# Tuning a nanobody against a Brachyspira Smr domain-containing protein

Target sequence: MLNKYDFHGKSAKETKLELINILETLINNNFSNSIEIVFGRGLHSINNKPILRHVVIRVVKKYKKIGHIKKYFLRKRTLGGSIIVRLYNQ

Starting nanobody (VHH): EVQLVESGGGLVQAGGFLRLSCELRGSTFNLYTVAWFRQAPGKEREFVAGMFASTHYAEFVKGRFTISRDNAKSTVYLQMSSLKPEDTAIYFCARGNYYTSNPTVSDLDYWGRGTQVTVSS

Backbone model:
Amino acid sequence: MLNKYDFHGKSAKETKLELINILETLINNNFSNSIEIVFGRGLHSINNKPILRHVVIRVVKKYKKIGHIKKYFLRKRTLGGSIIVRLYNQ
Amino acid sequence: EVQLVESGGGLVQAGGFLRLSCELRGSTFNLYTVAWFRQAPGKEREFVAGMFASTHYAEFVKGRFTISRDNAKSTVYLQMSSLKPEDTAIYFCARGNYYTSNPTVSDLDYWGRGTQVTVSS
């Protein structure tokens, strides 16, 4: 069972700060499993802009670049409203 | 096996304070969301406060209660202040792998047996 972290309905600033705190907590505790980060496809019915998606991916890319994330991908079941993130633990 | 053990309940006068403790027994304490719920007589269980990397509070308790944790003791606390008679309830500690700002009862996997808090006028 994947740990799931749900940010839909939160602001971009809240999402960034909380996601960083979550990732740091998992890394510091040598968590090695995959997680799911939920942000929804978009909250605006007219534009469907994926603002939280961009925020989440930017944070995840940073942690991948510095060696803490092995890979990530959008989850097809949520039609791109969440991503699966695989953490390193070694 | 996962066990949650609440303590610290009791009788307190209105305006008083109380600290509830929830000891999490089992592996992986730091990897799960922990939340406090309460249930008054004749009412449904309602969310009070939760935490993992960030803290969240129900609107009715904002500013009066603080959730915190001590990783060395595998314990989560609920510091309650400015207590009112309507805070009288059984307080439950619960754990889950679904982090959200407004969890429902079904979002939690493991529950303690609860601790009674009684606030007299």
């Amino acid at each position: 069972m994947l740990n799931k972290y749900d940010f839909h309905g939160k602001s971009a600033k809240e999402t960034k700060l909380e996601l960083i705190n979550i990732l740091e907590t998992l890394i510091n505790n040598n968590f090695s499993n995959s997680i799911e980060i939920v942000f929804g496809r978009g909250l605006h019915s007219i534009n469907n802009k994926p603002i939280l998606r961009h925020v989440v991916i930017r944070v995840v890319k940073k942690y991948k670049k510095i060696g803490h994330i092995k890979k990530y991908f959008l989850r097809k079941r949520t039609l791109g409203g969440s991503i699966i993130v695989r953490l390193y633990n070694q | 096996e996962v066990q949650l053990v609440e303590s610290g309940g009791g009788l307190v006068q209105a305006g008083g304070f109380l600290r509830l403790s929830c000891e999490l027994r089992g592996s992986t304490f730091n990897l799960y969301t922990v939340a406090w719920f309460r249930q008054a007589p004749g009412k449904e269980r309602e969310f009070v406060a939760g935490m993992f990397a960030s803290t969240h509070y129900a609107e009715f308790v904002k500013g009066r209660f603080t959730i915190s944790r001590d990783n060395a003791k595998s314990t989560v606390y609920l510091q309650m202040s400015s207590l009112k008679p309507e805070d009288t309830a059984i307080y439950f500690c619960a754990r889950g792998n679904y982090y959200t700002s407004n969890p429902t009862v079904s979002d939690l996997d493991y529950w303690g047996r609860g601790t009674q808090v009684t606030v007299s006028s």

The target is a Brachyspira Smr domain-containing protein, or possibly one domain of it. The site combines its N-terminal stretch, including a short strand from Lys4 to Asp6, with a helix face running from Glu18 to Asn29. The nanobody's CDR3 pairs with the strand, CDR2 lies against the helix, and CDR1 reaches target Asn3 and Asn29.

All structures and binding effects here are computed, not measured in a laboratory. Numbering is sequential along each chain, with no antibody scheme. Each candidate is built on and compared with the current lead, initially the starting nanobody.

## 1. S54T and Y98N

This variant is predicted to associate less readily than the current lead. In the lead, CDR2 Ser54 rests against target Glu18, while CDR3 Tyr98 contacts target Lys4 and Asp6. The candidate has no reliable pose, and this comparison cannot separate the substitutions.

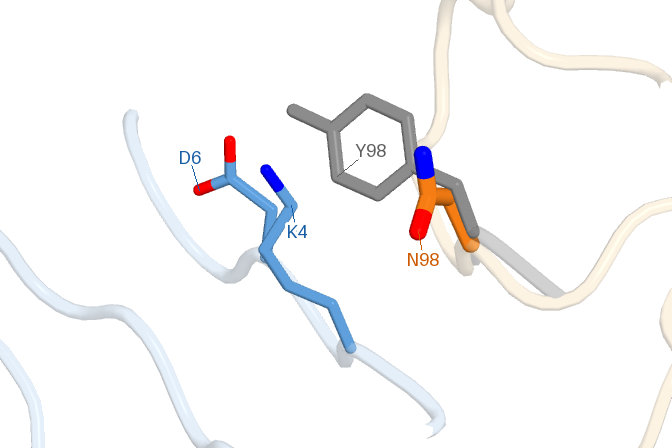
Y98N beside target Lys4 and Asp6, with the old side chain gray, the new one orange and target residues blue. These views use one predicted model apiece and draw its polar contacts as dashes; the discussion ignores those that don't recur across predictions.

## 2. Y99N

Y99N sends predicted binding sharply downward. CDR3 Tyr99 pairs its backbone with target Lys4 and Asp6, packs against Tyr5, Phe7 and Ile22, and hydrogen-bonds to Glu18. Asparagine's placement is uncertain, but it is probably too small and polar to bridge strand and helix.

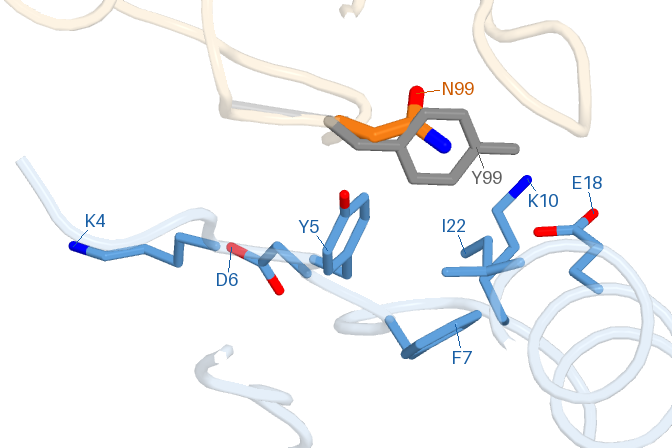
Y99N among target Tyr5, Phe7, Glu18 and Ile22.

## 3. Y99K

Predicted affinity after Y99K stands far below that of the current lead. Lysine could in principle pair with target Glu18, but no dependable pose emerges. A flexible, charged chain seems a poor substitute for a ring against target Tyr5, Phe7 and Ile22.

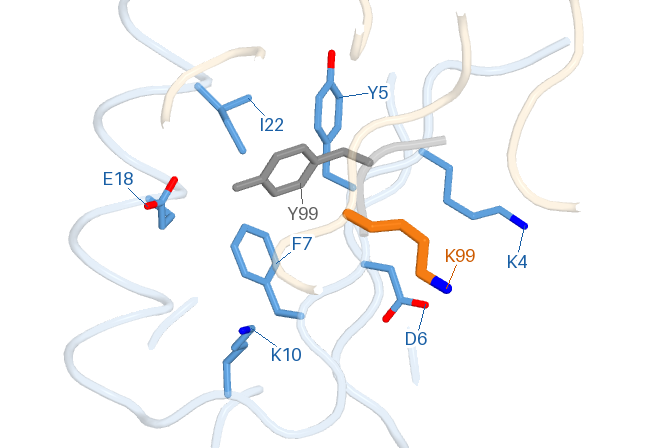
Y99K with target Tyr5, Phe7, Glu18 and Ile22.

## 4. Y98K

The Y98K variant is expected to bind less readily than the lead. It removes the ring that lies against target Lys4 and hydrogen-bonds to Asp6. The new contacts are unresolved, though a positive charge beside Lys4 may be unwelcome.

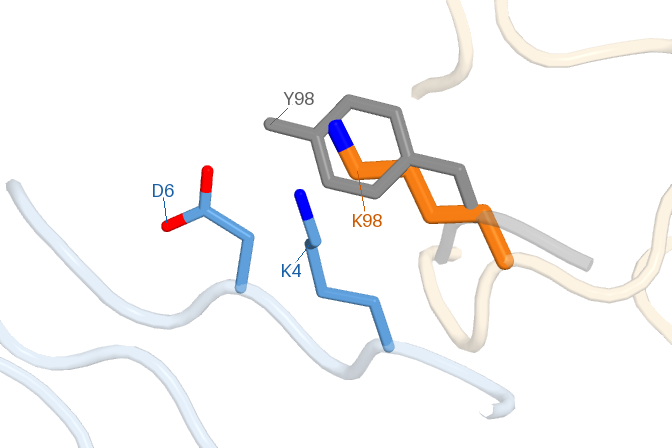
Y98K overlaid on the earlier design's pose, beside target Lys4 and Asp6.

## 5. F52R

With F52R, modelled binding falls steeply. CDR2 Phe52 sits on target Tyr5, Ile22 and Thr25, a largely nonpolar patch. Arginine cannot be placed with confidence, and burying its charge there would probably be costly.

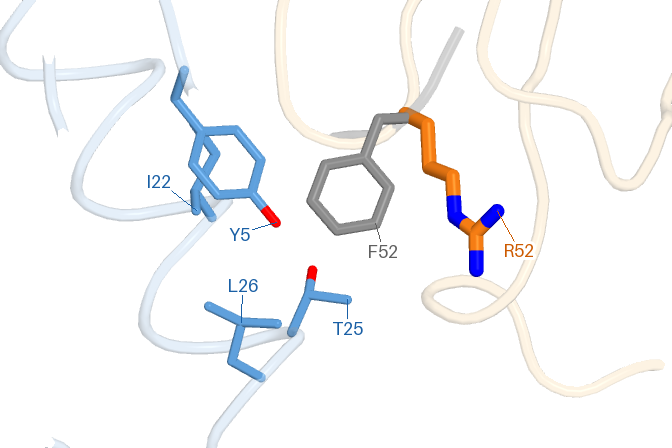
F52R against target Tyr5, Ile22, Thr25 and Leu26.

## 6. H56Q

Computed affinity after H56Q is below the lead's. CDR2 His56 hydrogen-bonds to target Lys10. Glutamine can also accept a hydrogen bond, so histidine's shape may matter, although there is no trustworthy pose to check.

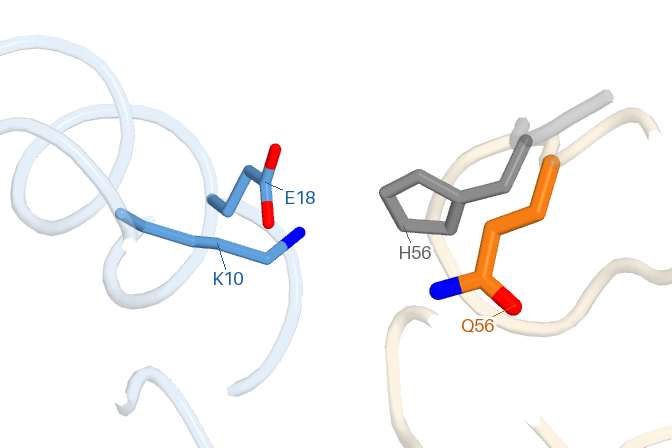
H56Q near target Lys10 and Glu18.

## 7. A53S and N97D

This pair is predicted to make association much less favorable. CDR2 Ala53 touches target Asn21 and Ile22, while CDR3 Asn97 contacts target Met1 and Asn3 and pairs with the Lys4 backbone. Added polarity at either spot could be responsible, but the binding mode is unclear and neither change is isolated.

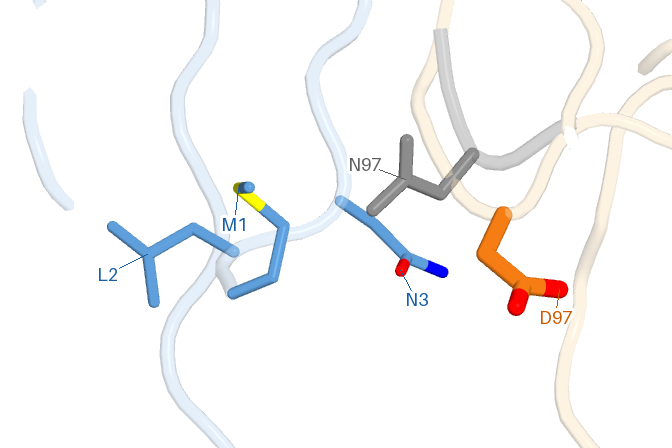
N97D overlaid on the earlier design's pose, with target Met1, Leu2 and Asn3.

## 8. Y98N

Y98N alone moves predicted binding downward, so it does not need the S54T of candidate 1 to do harm. No convincing pose results. Small, polar asparagine plausibly offers less packing surface to the aliphatic stem of target Lys4.

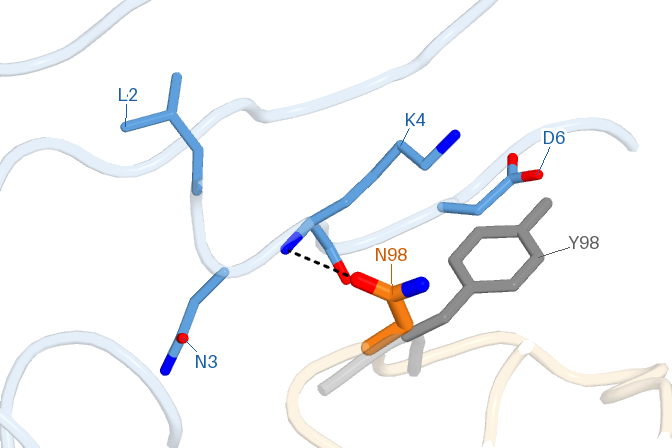
Y98N alongside target Leu2, Asn3, Lys4 and Asp6.

## 9. S54T and Y99L

Expected affinity after these substitutions lies far below the lead's. Leucine keeps binder position 99 hydrophobic but lacks the ring and the hydroxyl that reaches target Glu18. That is a plausible cause, though the pose is uncertain and S54T, also beside Glu18, may contribute.

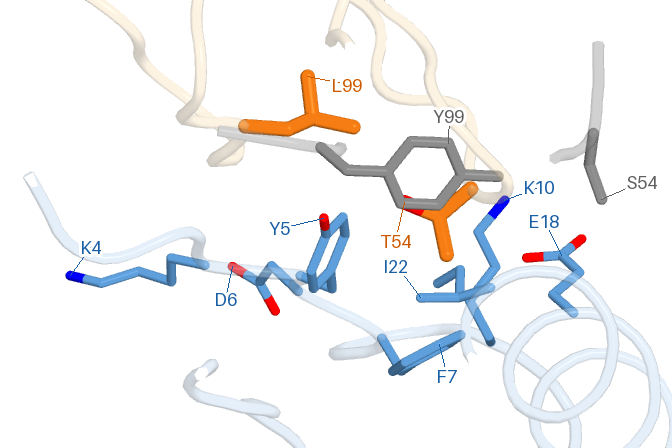
Y99L and S54T with target Tyr5, Phe7, Glu18 and Ile22.

## 10. S54K and H56N

This variant is modelled as associating far less readily than the lead. Both substitutions alter CDR2, where it meets target Glu18 and Lys10. Lysine near glutamate looks attractive on paper, but no reliable structure supports a salt bridge or tells us which change hurts.

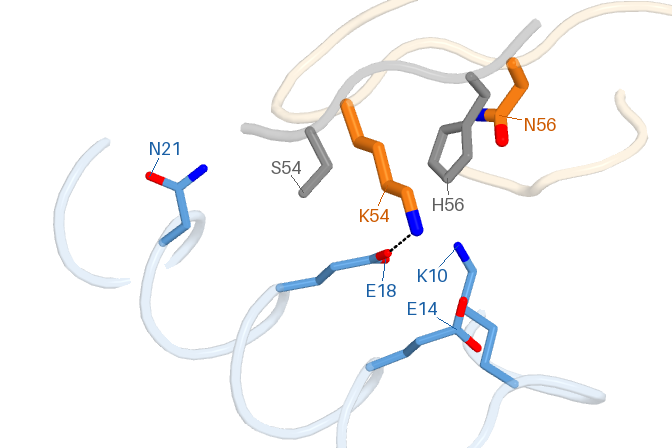
S54K and H56N near target Lys10, Glu14, Glu18 and Asn21.

## 11. Y99R

For Y99R, the predicted direction is strongly downward. Arginine offers length and a flat end group, yet finds no clear placement. Its charge probably suits the target's Tyr5, Phe7 and Ile22 surface poorly.

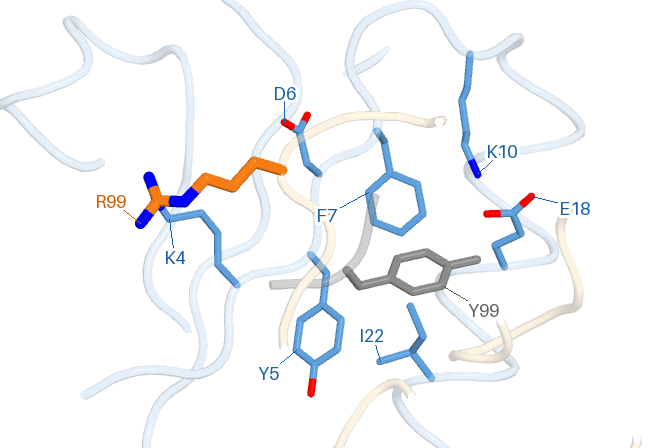
Y99R overlaid on the earlier design's pose, with target Tyr5, Phe7, Glu18 and Ile22.

## 12. Y99E

Computed affinity after Y99E stands far beneath the lead's. The geometry is unresolved, but glutamate gives up aromatic packing and could repel target Glu18. Since both charge signs fare badly, losing tyrosine looks like the common problem.

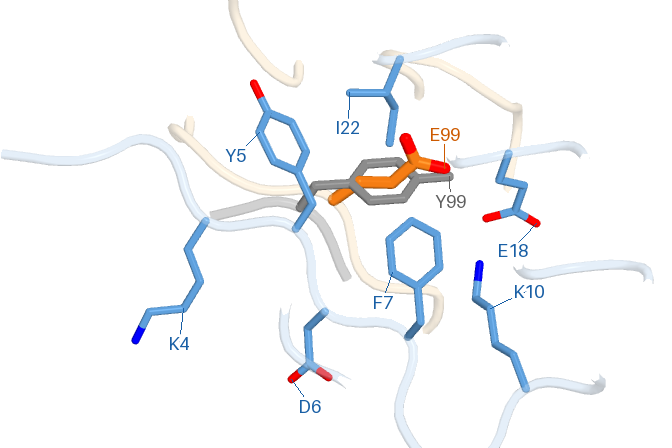
Y99E overlaid on the earlier design's pose, with target Tyr5, Phe7, Glu18 and Ile22.

## 13. S54V

The S54V variant is predicted to associate about as readily as the lead. Valine keeps the contact with target Glu18 and adds Asn21, while binder Phe52 picks up target Leu26. These extra contacts bring no clear benefit, and Ser54 stays.

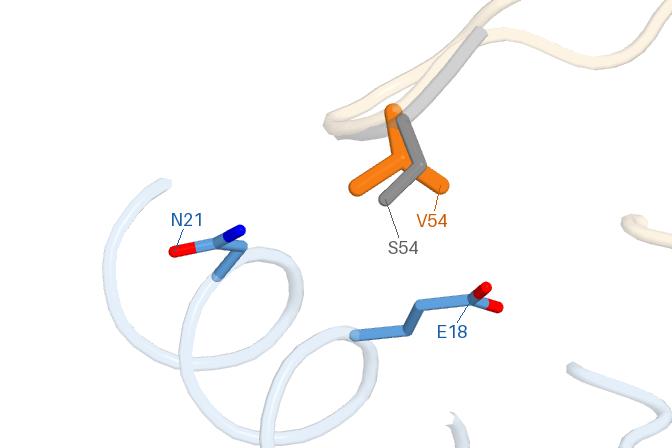
S54V beside target Glu18 and Asn21.

## 14. Y99I

Y99I lowers predicted binding. Isoleucine could preserve some nonpolar packing, but its side chain cannot hydrogen-bond to target Glu18, and its pose is uncertain. The starting nanobody remains the current lead.

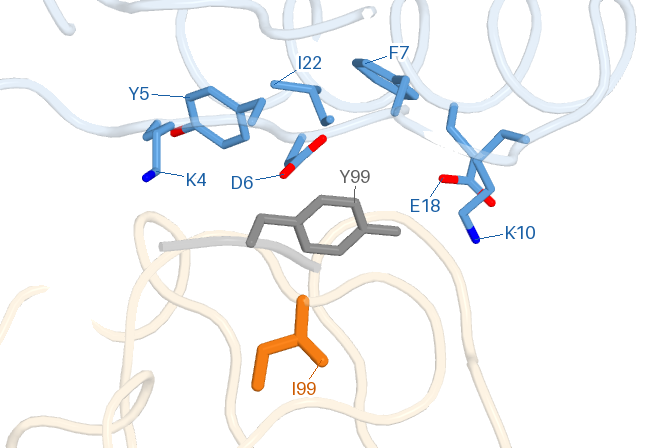
Y99I among target Tyr5, Phe7, Glu18 and Ile22.

## 15. A53V

Predicted affinity after A53V stands above that of the current lead. Valine retains target Asn21 and Ile22 and also reaches Glu18, while binder Tyr99 gains a hydrogen bond to target Lys10. A slightly larger nonpolar group probably fits the helix face more snugly. A53V is carried forward.

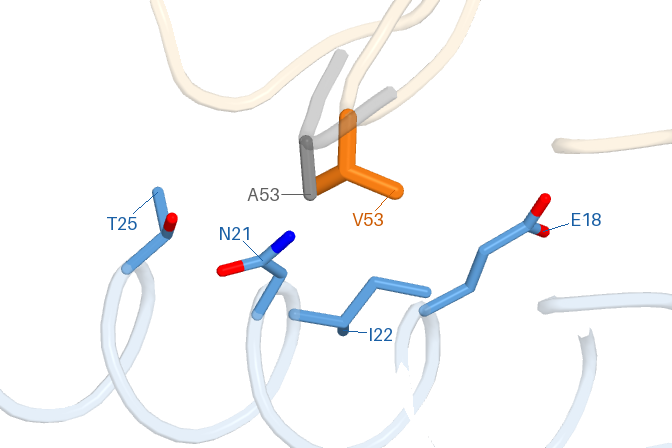
A53V against target Glu18, Asn21, Ile22 and Thr25.

## 16. L31K and F52Y

This variant is expected to associate far less readily than the A53V lead. There, CDR1 Leu31 leans on target Asn29, and binder Phe52 covers target Tyr5, Ile22 and Thr25. Both substitutions add polarity to packing residues, so either could be responsible; no dependable pose settles it.

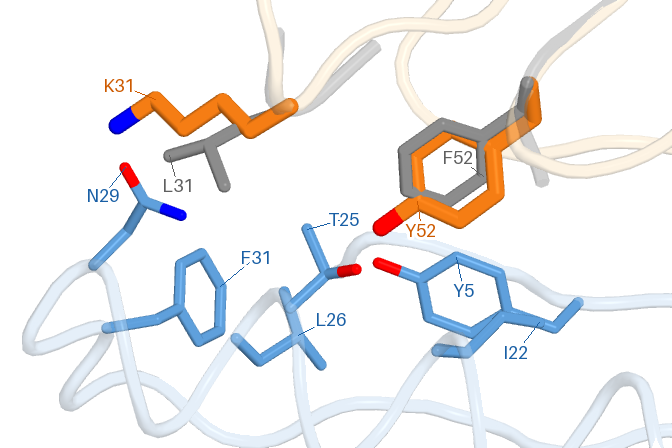
L31K and F52Y overlaid on the earlier design's pose, with target Tyr5, Ile22, Thr25 and Asn29.

## 17. Y98I

Y98I moves predicted binding upward. Isoleucine only grazes target Lys4 and gives up the hydrogen bond to Asp6, while binder Leu31 gains contact with target Leu26.

The local contacts do not explain the improvement. One possibility is that β-branched isoleucine favors the extended backbone needed for strand pairing, more than asparagine or lysine would. Y98I joins A53V in the lead.

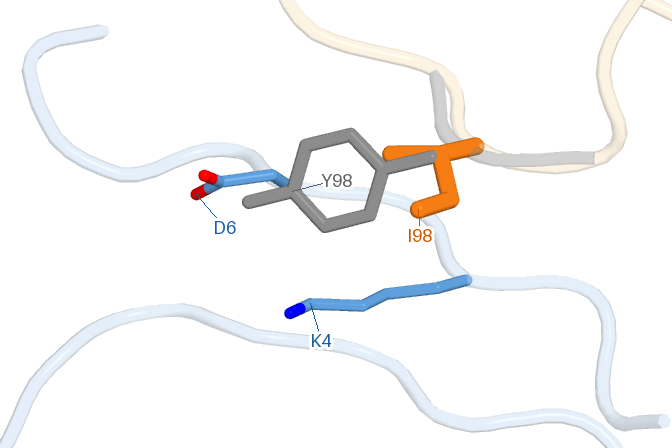
Y98I beside target Lys4 and Asp6.

## 18. F29S and T33Y

Modelled affinity after this pair exceeds the lead's. Neither CDR1 position previously held a steady target contact. Binder Ser29 still has none, and Tyr33 just brushes target Leu2.

Elsewhere, binder Leu31 gains target Phe31, and binder Phe52 gains packing with target Leu2 and Thr25. Binder Val53 loses target Glu18 and Ile22, and binder Ser54 loses a hydrogen bond to Glu18. This suggests a shift in how the loops sit, which cannot be credited to either substitution alone. Both are kept.

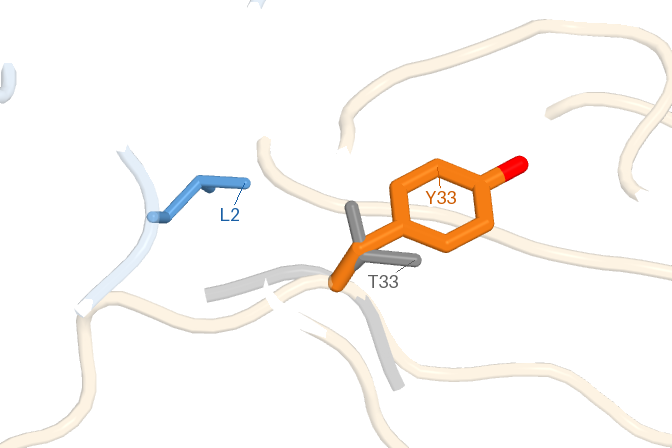
T33Y next to target Leu2.

## 19. Y99I

On this background, the Y99I variant is predicted to associate far less readily than the lead. Isoleucine keeps the backbone pairing and packs against target Leu2, Tyr5 and Ile22, but loses Phe7 and the Glu18 hydrogen bond. Binder Asn97 gains target Leu2, while binder Phe52 loses target Tyr5. Strand pairing apparently cannot make up for the missing ring and hydroxyl, and Tyr99 stays.

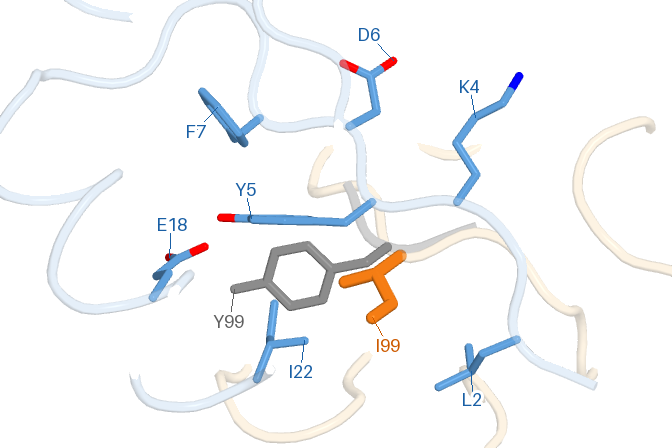
Y99I with target Leu2, Tyr5, Phe7, Glu18 and Ile22.

## What this target wants from a binder

The best design carries F29S, T33Y, A53V and Y98I. It is predicted to bind far better than the start, with a confidently modelled interface.

Final sequence: EVQLVESGGGLVQAGGFLRLSCELRGSTSNLYYVAWFRQAPGKEREFVAGMFVSTHYAEFVKGRFTISRDNAKSTVYLQMSSLKPEDTAIYFCARGNIYTSNPTVSDLDYWGRGTQVTVSS

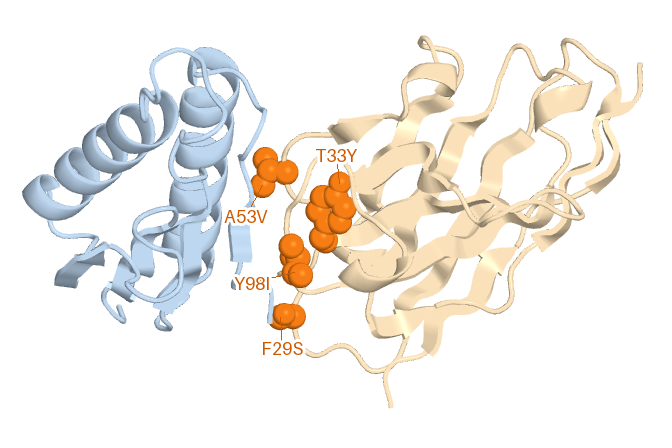
The final complex, with the target pale blue, the binder pale orange and side chains changed from the start as orange spheres.

The predictions favor a CDR3 that pairs with the target's N-terminal backbone, finally through binder Asn97 to target Asn3 and binder Tyr99 to target Lys4 and Asp6. Tyr99 also covers target Tyr5, Phe7 and Ile22 and hydrogen-bonds to Glu18, and no replacement tried matches it. At binder position 98, isoleucine against target Lys4 is preferred, and the hydrogen bond to Asp6 is dispensable.

Around that anchor, they favor nonpolar packing. Binder Phe52 covers target Leu2, Tyr5, Ile22 and Thr25, and binder Val53 ends up against Thr25. Binder Leu31 meets target Leu26, Asn29 and Phe31 and pairs with the Leu2 backbone. Binder position 54 accepts serine or valine, histidine beats glutamine at 56, and Ser29 and Tyr33 are supported only as a pair.

The predictions argue against replacing binder Tyr99, putting arginine at 52, or using asparagine or lysine at 98. The combinations A53S with N97D, S54K with H56N, and L31K with F52Y are also disfavored, though their individual effects remain unknown.